The target is the 4-fold beta flower domain-containing protein from Anaerovorax sp. IOR16.

Target sequence: MTKLWTWSGKFFGYRDGDNLWTYTGNHIGKLKGDIVFDKTGMYIGEIKSEKRLIFHMSHINRTLSPFSPHPRRATISRYSDYPGYAMYAGYKDFDYKKYLE

Starting nanobody, numbered sequentially along the chain: QVQLVESGGGLVQAGGSLRLSCAASGYTSSIFLMGWFRQAPGKEREGVAAMDWDDGETLYADSVKGRFTISRDKGKNTVYLQMDSLKPEDTATYYCAALTRGRGYTSSRHWGQGTQVTVSS

The two are predicted to dock like this:
Amino acid sequence: MTKLWTWSGKFFGYRDGDNLWTYTGNHIGKLKGDIVFDKTGMYIGEIKSEKRLIFHMSHINRTLSPFSPHPRRATISRYSDYPGYAMYAGYKDFDYKKYLE
Amino acid sequence: QVQLVESGGGLVQAGGSLRLSCAASGYTSSIFLMGWFRQAPGKEREGVAAMDWDDGETLYADSVKGRFTISRDKGKNTVYLQMDSLKPEDTATYYCAALTRGRGYTSSRHWGQGTQVTVSS
Repeated sequence: MTKLWTWSGKFFGYRDGDNLWTYTGNHIGKLKGDIVFDKTGMYIGEIKSEKRLIFHMSHINRTLSPFSPHPRRATISRYSDYPGYAMYAGYKDFDYKKYLE
Repeated sequence: QVQLVESGGGLVQAGGSLRLSCAASGYTSSIFLMGWFRQAPGKEREGVAAMDWDDGETLYADSVKGRFTISRDKGKNTVYLQMDSLKPEDTATYYCAALTRGRGYTSSRHWGQGTQVTVSS
């Protein structure tokens, strides 16, 4: 399991194999390499700098086959947030709020 | 429930200009990104330009930087692509795209019907 933070430093959850989980136990994405897709197969972001989730505006055309989310897992401890990184042109922070509500 | 209608395509000589428009209608309040893609015969659809719908931040493909400009009229839910210094390589069907946020951890991608741009040498 690899713990993941957003580019702005918010603790989000973890990668377990090809699956992205929130720390609250929701299976919200599947990964192909470091590229993250939601259950409809839509690009929603990517892992950059090993542990940081980010969104690249020019990659919105990427797709994957749709998938059925796994059942919810137990909540894990919320880890401390990190400092945010400086943003690159063409990127935005990962849109994490809708997944943690 | 979002409809996208492109206009402004046509035939133009190399070095010329065109301005594409894309009007969004329907359930537009959930749009968070709009952009332009193109597809030439025998090629995959590729991104050309995109704009974050809230803050107006823009991104361009390297092949069009300095020649194409994305802009918007937020009040009309309309995105534009000003295409200057056109080259025969820019010949393609141009598609408007919009991303919307949905319920249940989803996003949706919407496409227009496309508008043809042909650049003659």

All structures and effects described here were computed by structure prediction rather than measured.

The first variant carried T106Q, S107Y and R109L in the nanobody's CDR3. The starting design had no reliable placement on the target, so the old residues had no assignable contacts. The mutations were predicted to have essentially no effect on binding. The variant's placement was just as uncertain, and the starting design remained the parent sequence.

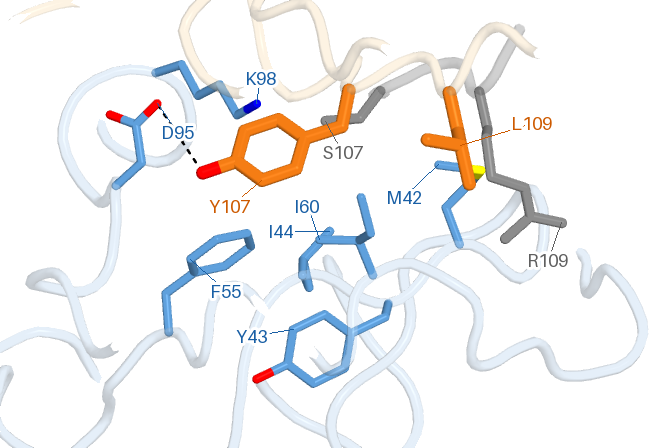
Binder mutations S107Y and R109L with target M42, F55, I60 and K98, with old side chains in gray, new ones in orange and target residues in blue. Throughout, dashed lines are the polar contacts of just the one model drawn; the text follows the consensus of the predictions, so the two can differ.

F32G in CDR1, D52L in CDR2 and S107G in CDR3 likewise replaced residues with no known partners. Engineered into the parent sequence, they loosened predicted binding. Glycines can make loops more flexible, but no dependable complex was available to test that explanation.

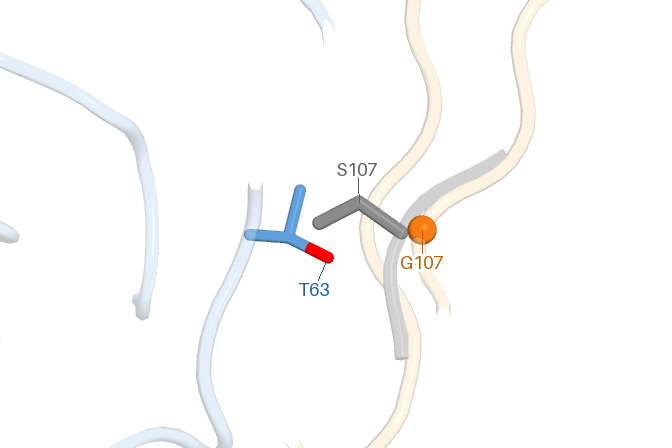
Binder mutation S107G with target T63.

E57W in CDR2, with S107Q and S108I in CDR3, enlarged three side chains whose contacts were also undefined. The combination likely disfavored complex formation, according to the model. The added bulk yielded no settled binding mode, and the cause of the decline was unclear.

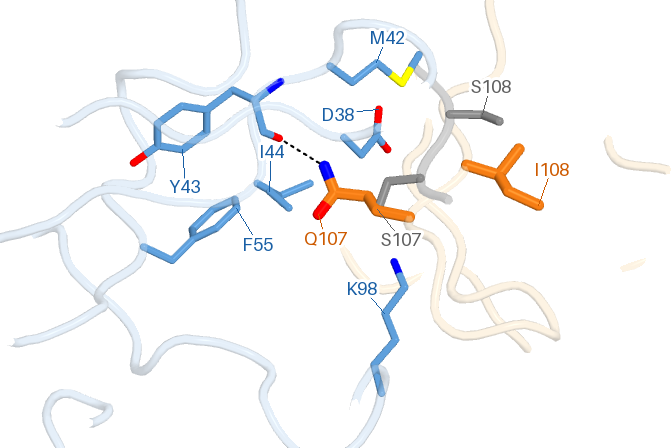
Binder mutations S107Q and S108I with target D38, M42, F55 and K98.

The next variant, also made from the unplaced starting design, combined E57S in CDR2 with G102L and Y105F in CDR3. On the prediction, I'd call it a winner for binding the target, and it became the parent sequence. A defined complex emerged, in which binder F105 lay against target N26, I28 and Y99, while binder S57 and L102 made no consistent contact. Removing the tyrosine hydroxyl may have suited this partly nonpolar patch, although the three mutations could not be credited separately.

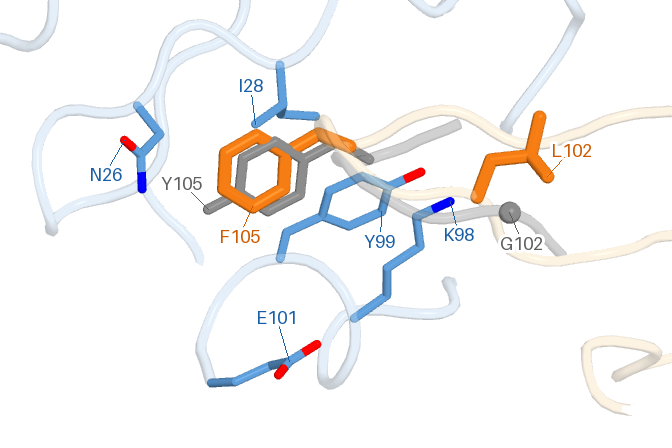
Binder mutations Y105F and G102L with target N26, I28, K98 and Y99.

L99F changed a CDR3 leucine that rested on the target's hydrophobic cluster of M42, F55 and I60. The variant's predicted affinity decreased, and its position on the target became uncertain. Both residues are nonpolar, so shape was the likelier problem: a broad, rigid ring may not have fitted where leucine did.

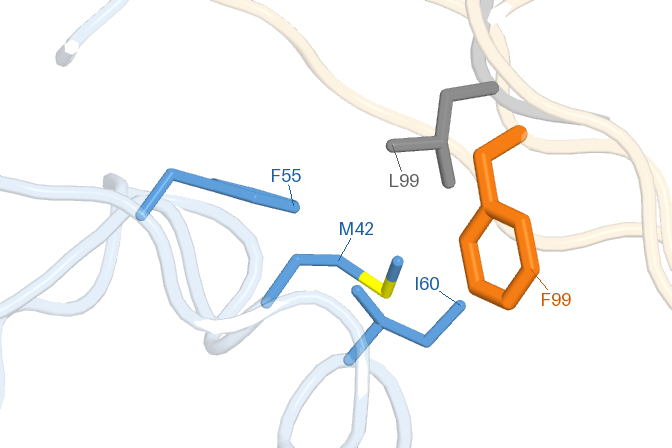
Binder mutation L99F with target M42, F55 and I60.

L33A, L99Y and S107N came together. Binder L33, in CDR1, had touched target K92, and L99 the hydrophobic cluster. Binder S107 had lain against target M42 and hydrogen-bonded to K98 and, through the backbone, to D38. Relative to the parent sequence, the mutations greatly weakened the modelled association, leaving no credible complex. The result agreed with an aromatic ring being unwelcome at position 99, but either of the other changes could have contributed.

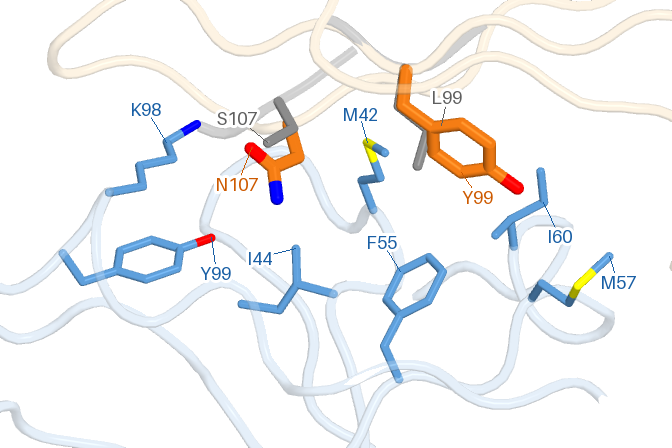
Binder mutations S107N and L99Y with target M42, F55, I60 and K98.

R101M, T106S and R109Q all fell in CDR3. Binder R101 had formed a salt bridge with target D95 and leaned on K98, while T106 had contacted target D38, K39 and T40, with a backbone hydrogen bond to K98. Binder R109 had stretched across target M42, I60 and N61, hydrogen-bonding to the I60 backbone. The set was predicted to weaken binding sharply, and the binding mode dissolved. Methionine cannot form a salt bridge, and the other replacements offer less packing surface, so several losses may have added up.

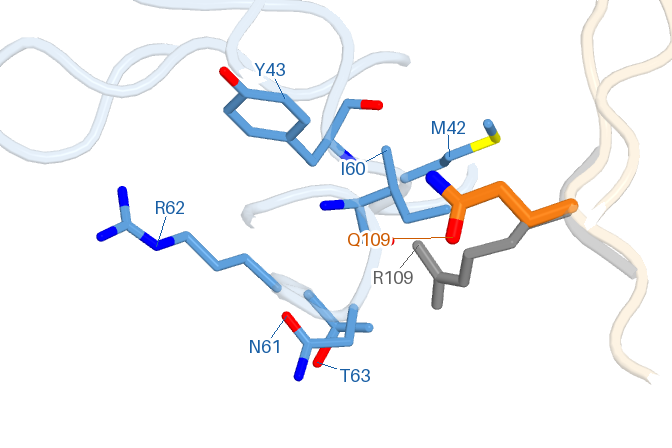
Binder mutation R109Q with target M42, I60, N61 and R62.

F32L altered a CDR1 residue that only grazed target D95. Engineered into the parent sequence, it loosened computed binding, and the nanobody no longer docked reliably. So marginal a contact did not explain the loss.

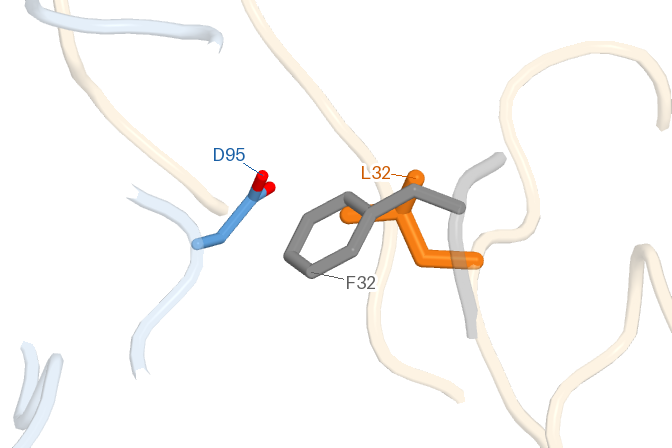
Binder mutation F32L with target D95.

S107I tested on its own the serine that sat among target D38, M42 and K98. In the model it likely disfavored complex formation, and no new contacts could be trusted. Isoleucine has no hydroxyl to offer target K98, and its branched side chain may have crowded a spot suited to a small polar residue.

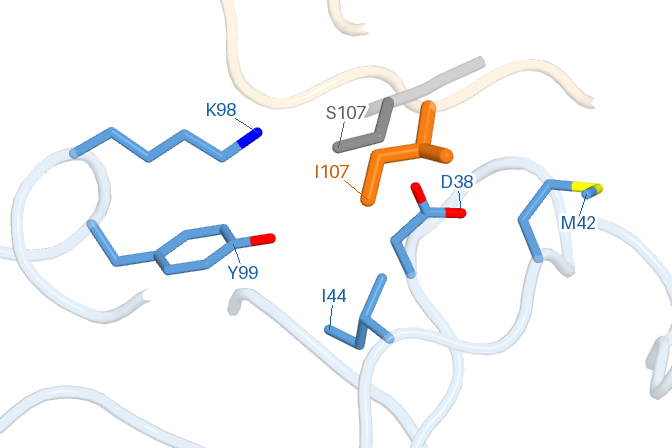
Binder mutation S107I with target D38, M42 and K98.

F32K returned to the phenylalanine at the edge of target D95. I'd call it neutral for predicted binding, and it was not kept. The lysine found no lasting partner, despite the nearby acid. Elsewhere, binder L33 gained target M57, F37 moved from M57 to N61, and D55 formed a salt bridge with K92, while binder L59 lost K92 and L99 lost I60. These shifts may have cancelled out, though they did not show why lysine was tolerated when leucine was not.

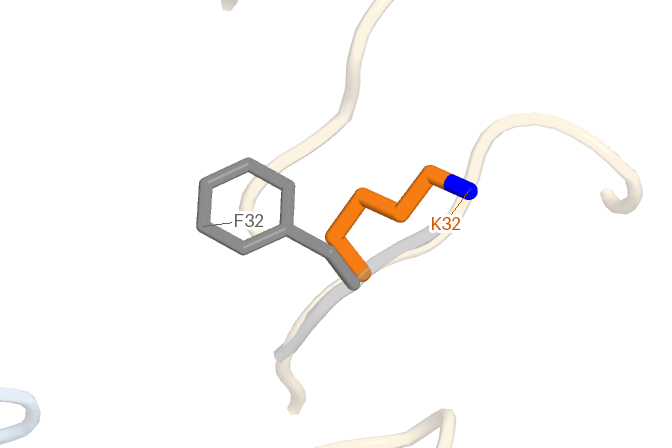
Binder mutation F32K, with no target residue close enough to be drawn.

R109T isolated the arginine that spanned target M42, I60 and N61 and bonded to the I60 backbone. The variant's computed affinity decreased steeply, and it had no dependable placement. Short, polar threonine probably could neither reach the backbone nor compensate by covering the hydrophobic surface.

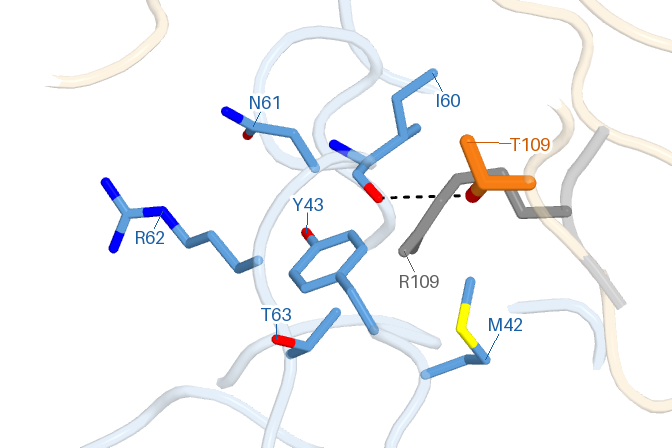
Binder mutation R109T with target M42, I60, N61 and R62.

F32L, L33F and S107T replaced the binder residues that, respectively, brushed target D95, touched K92, and nestled among D38, M42 and K98. Relative to the parent sequence, they weakened the predicted association severely, and the complex became ill defined. F32L had been unfavorable alone, so this variant could not establish whether threonine, which keeps a hydroxyl, was acceptable at position 107.

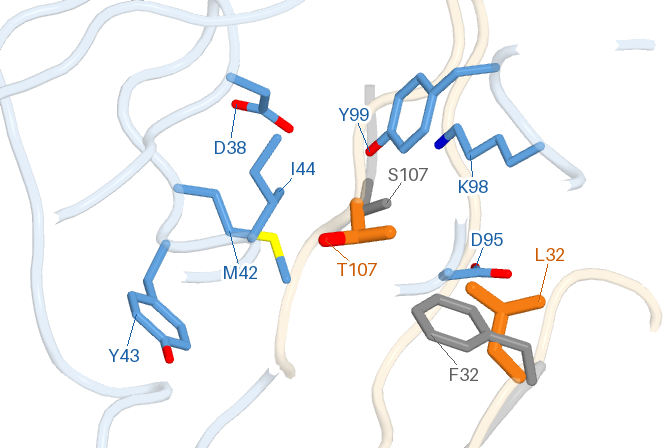
Binder mutations S107T and F32L with target D38, M42, D95 and K98.

F105A removed the CDR3 ring that lay against target N26, I28 and Y99. It was predicted to weaken binding, and the nanobody lost its defined placement. A methyl group covers little of such a patch, which suggested that the ring helped to anchor this parent sequence.

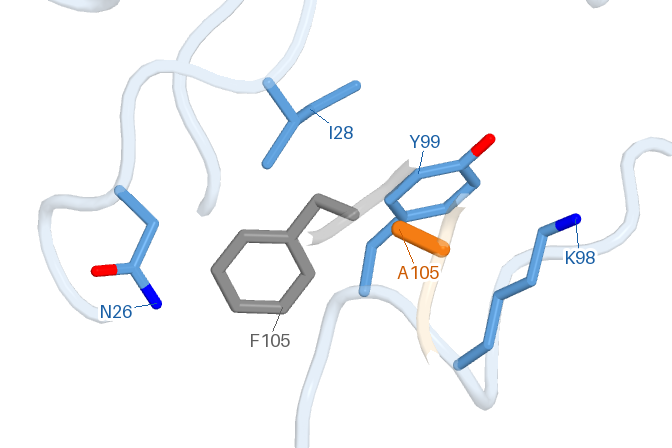
Binder mutation F105A with target N26, I28 and Y99.

L59W enlarged a CDR2 leucine that contacted target M57, Y91 and K92. Engineered into the parent sequence, it tightened predicted binding markedly and was carried forward. The tryptophan settled against target H56, S58 and G90. Its flat indole probably suited this surface, where glycine leaves the backbone exposed for close packing.

The rest of the interface adjusted too. Binder L33 picked up target M57, framework F37 exchanged M57 for N61, and framework R45 made a backbone hydrogen bond to N61. Binder R101 let go of target K98, and F105 of I28.

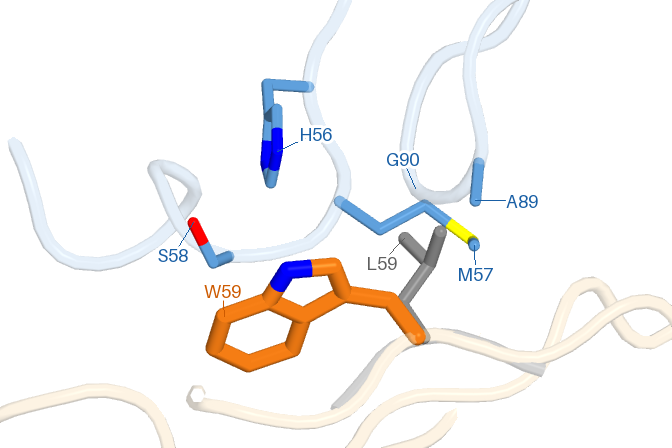
Binder mutation L59W with target H56, M57, S58 and G90.

T58A, W59E and F105Q followed. Binder T58 had skimmed target M57 and G90, W59 had covered H56, S58 and G90, and F105 by now rested on K98. The model indicated that the trio likely disfavored complex formation strongly. The nanobody stayed docked, but its A58 just reached target M57, E59 retained only G90, and Q105 made a backbone hydrogen bond to K98. Loss of the indole's broad contact was a plausible cause, though it was not isolated.

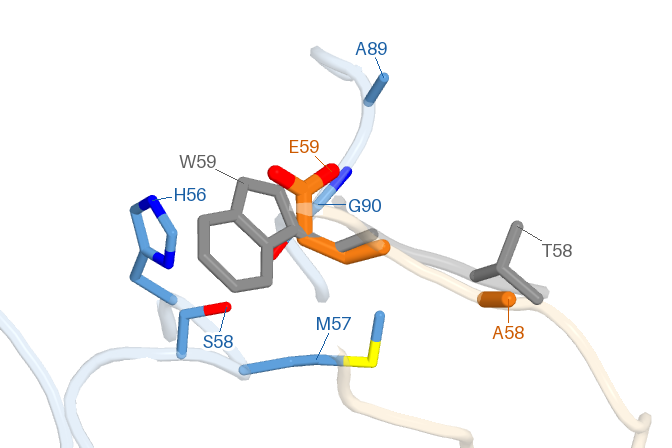
Binder mutations W59E and T58A with target H56, M57, S58 and G90.

L33R, D52S and T106S touched all three CDRs. Binder L33 had packed against target F55 and M57, D52 had formed a salt bridge with K92, and T106 had lightly met K39 and K98. Going by the calculation, I'd call this variant a heavy loser for binding the target. No convincing complex remained. Placing a charge on a nonpolar patch and removing the acid beside target K92 could each have been costly.

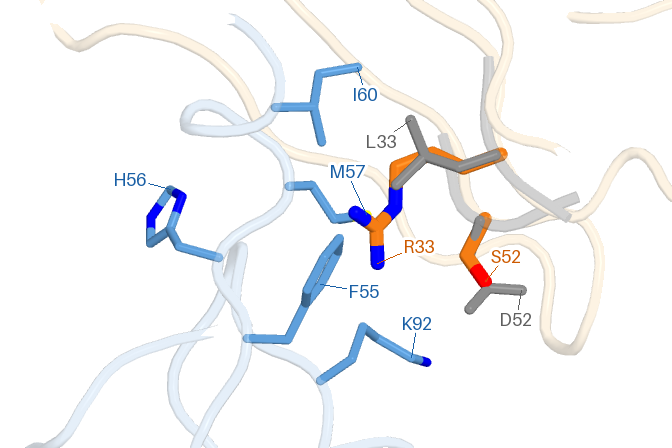
Binder mutations L33R and D52S with target F55, M57 and K92.

L33I, S108F and R109I introduced nonpolar side chains. Binder L33 had rested on target F55 and M57, and S108 had scarcely reached M42. Binder R109 had lain on target M42, hydrogen-bonding to the backbone of I60 and R62. The variant's predicted affinity increased, and it became the parent sequence.

Binder I33 kept the leucine's partners, F108 remained at the fringe of target M42, and I109 packed against M42 and I60. Binder R101 gained packing with target D95 and T106 with T40, while the R45 bond to N61 and the F105 packing on K98 disappeared. Nonpolar contact at position 109 may have replaced the arginine's hydrogen bonds in a way threonine could not, although no mutation here could be credited alone.

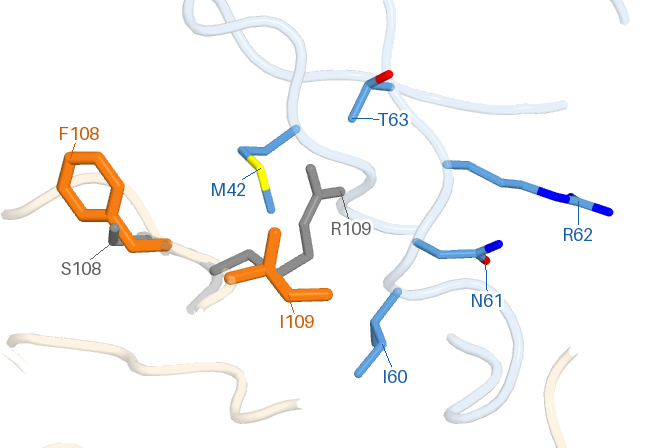
Binder mutations R109I and S108F with target M42, I60, N61 and R62.

T58P, W59L and I109R introduced a proline and restored two original residues. Binder T58 had been a marginal neighbor of target M57 and G90, W59 had covered H56, S58 and G90, and I109 had rested on M42 and I60. Relative to the parent sequence, the mutations greatly weakened the computed association and left the placement unresolved. Undoing L59W probably mattered, given its effect alone, and proline may also have distorted the adjacent backbone.

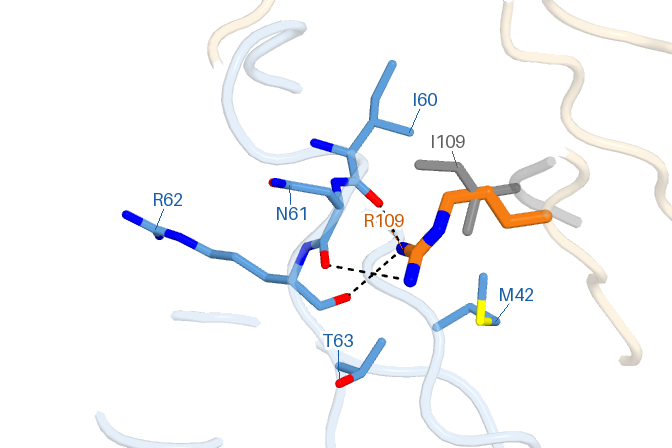
Binder mutation I109R with target M42, I60, N61 and R62.

The best design carried L33I, E57S, L59W, G102L, Y105F, S108F and R109I. It was predicted to bind far better than the starting nanobody, with moderate confidence in its modelled interface.

Final sequence: QVQLVESGGGLVQAGGSLRLSCAASGYTSSIFIMGWFRQAPGKEREGVAAMDWDDGSTWYADSVKGRFTISRDKGKNTVYLQMDSLKPEDTATYYCAALTRLRGFTSFIHWGQGTQVTVSS

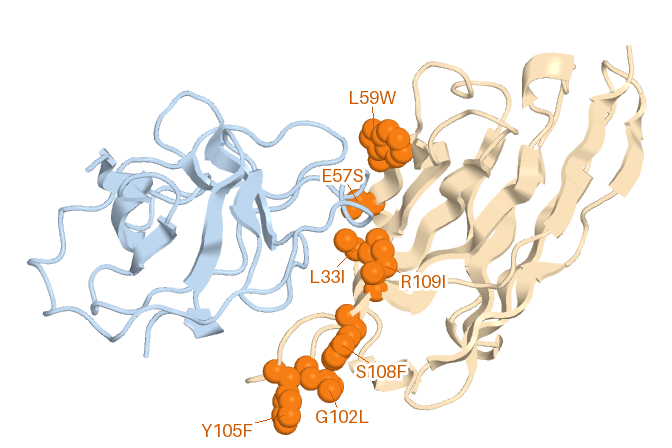
The whole final complex, with the target in pale blue, the binder in pale orange and side chains that differ from the start as orange spheres.

The predictions favored a binder that covered the target's hydrophobic loop residues M42, F55, M57 and I60 with aliphatic side chains, here I33, L99 and I109, assisted by A50. Beside them, a large flat ring at binder position 59, lying on target H56, S58 and G90, gave the clearest single gain. Framework F37 and W111 extended the packing around target N61.

The polar positions favored complementary partners. Target K92 paired with binder D52 and D55 and hydrogen-bonded to S57, while target D95 formed a salt bridge with binder R101. Binder T106 rested on target T40, and F105 ended with a backbone hydrogen bond to K98.

Judged from single mutations in an earlier parent sequence, the changes to avoid were an aromatic ring at binder position 99, a short polar residue at 109, a bulky nonpolar one at 107, alanine at 105 and leucine at 32. With less certainty, because they came in combinations, the predictions also argued against putting a charge at 33 or 59, or removing one from 52 or 101.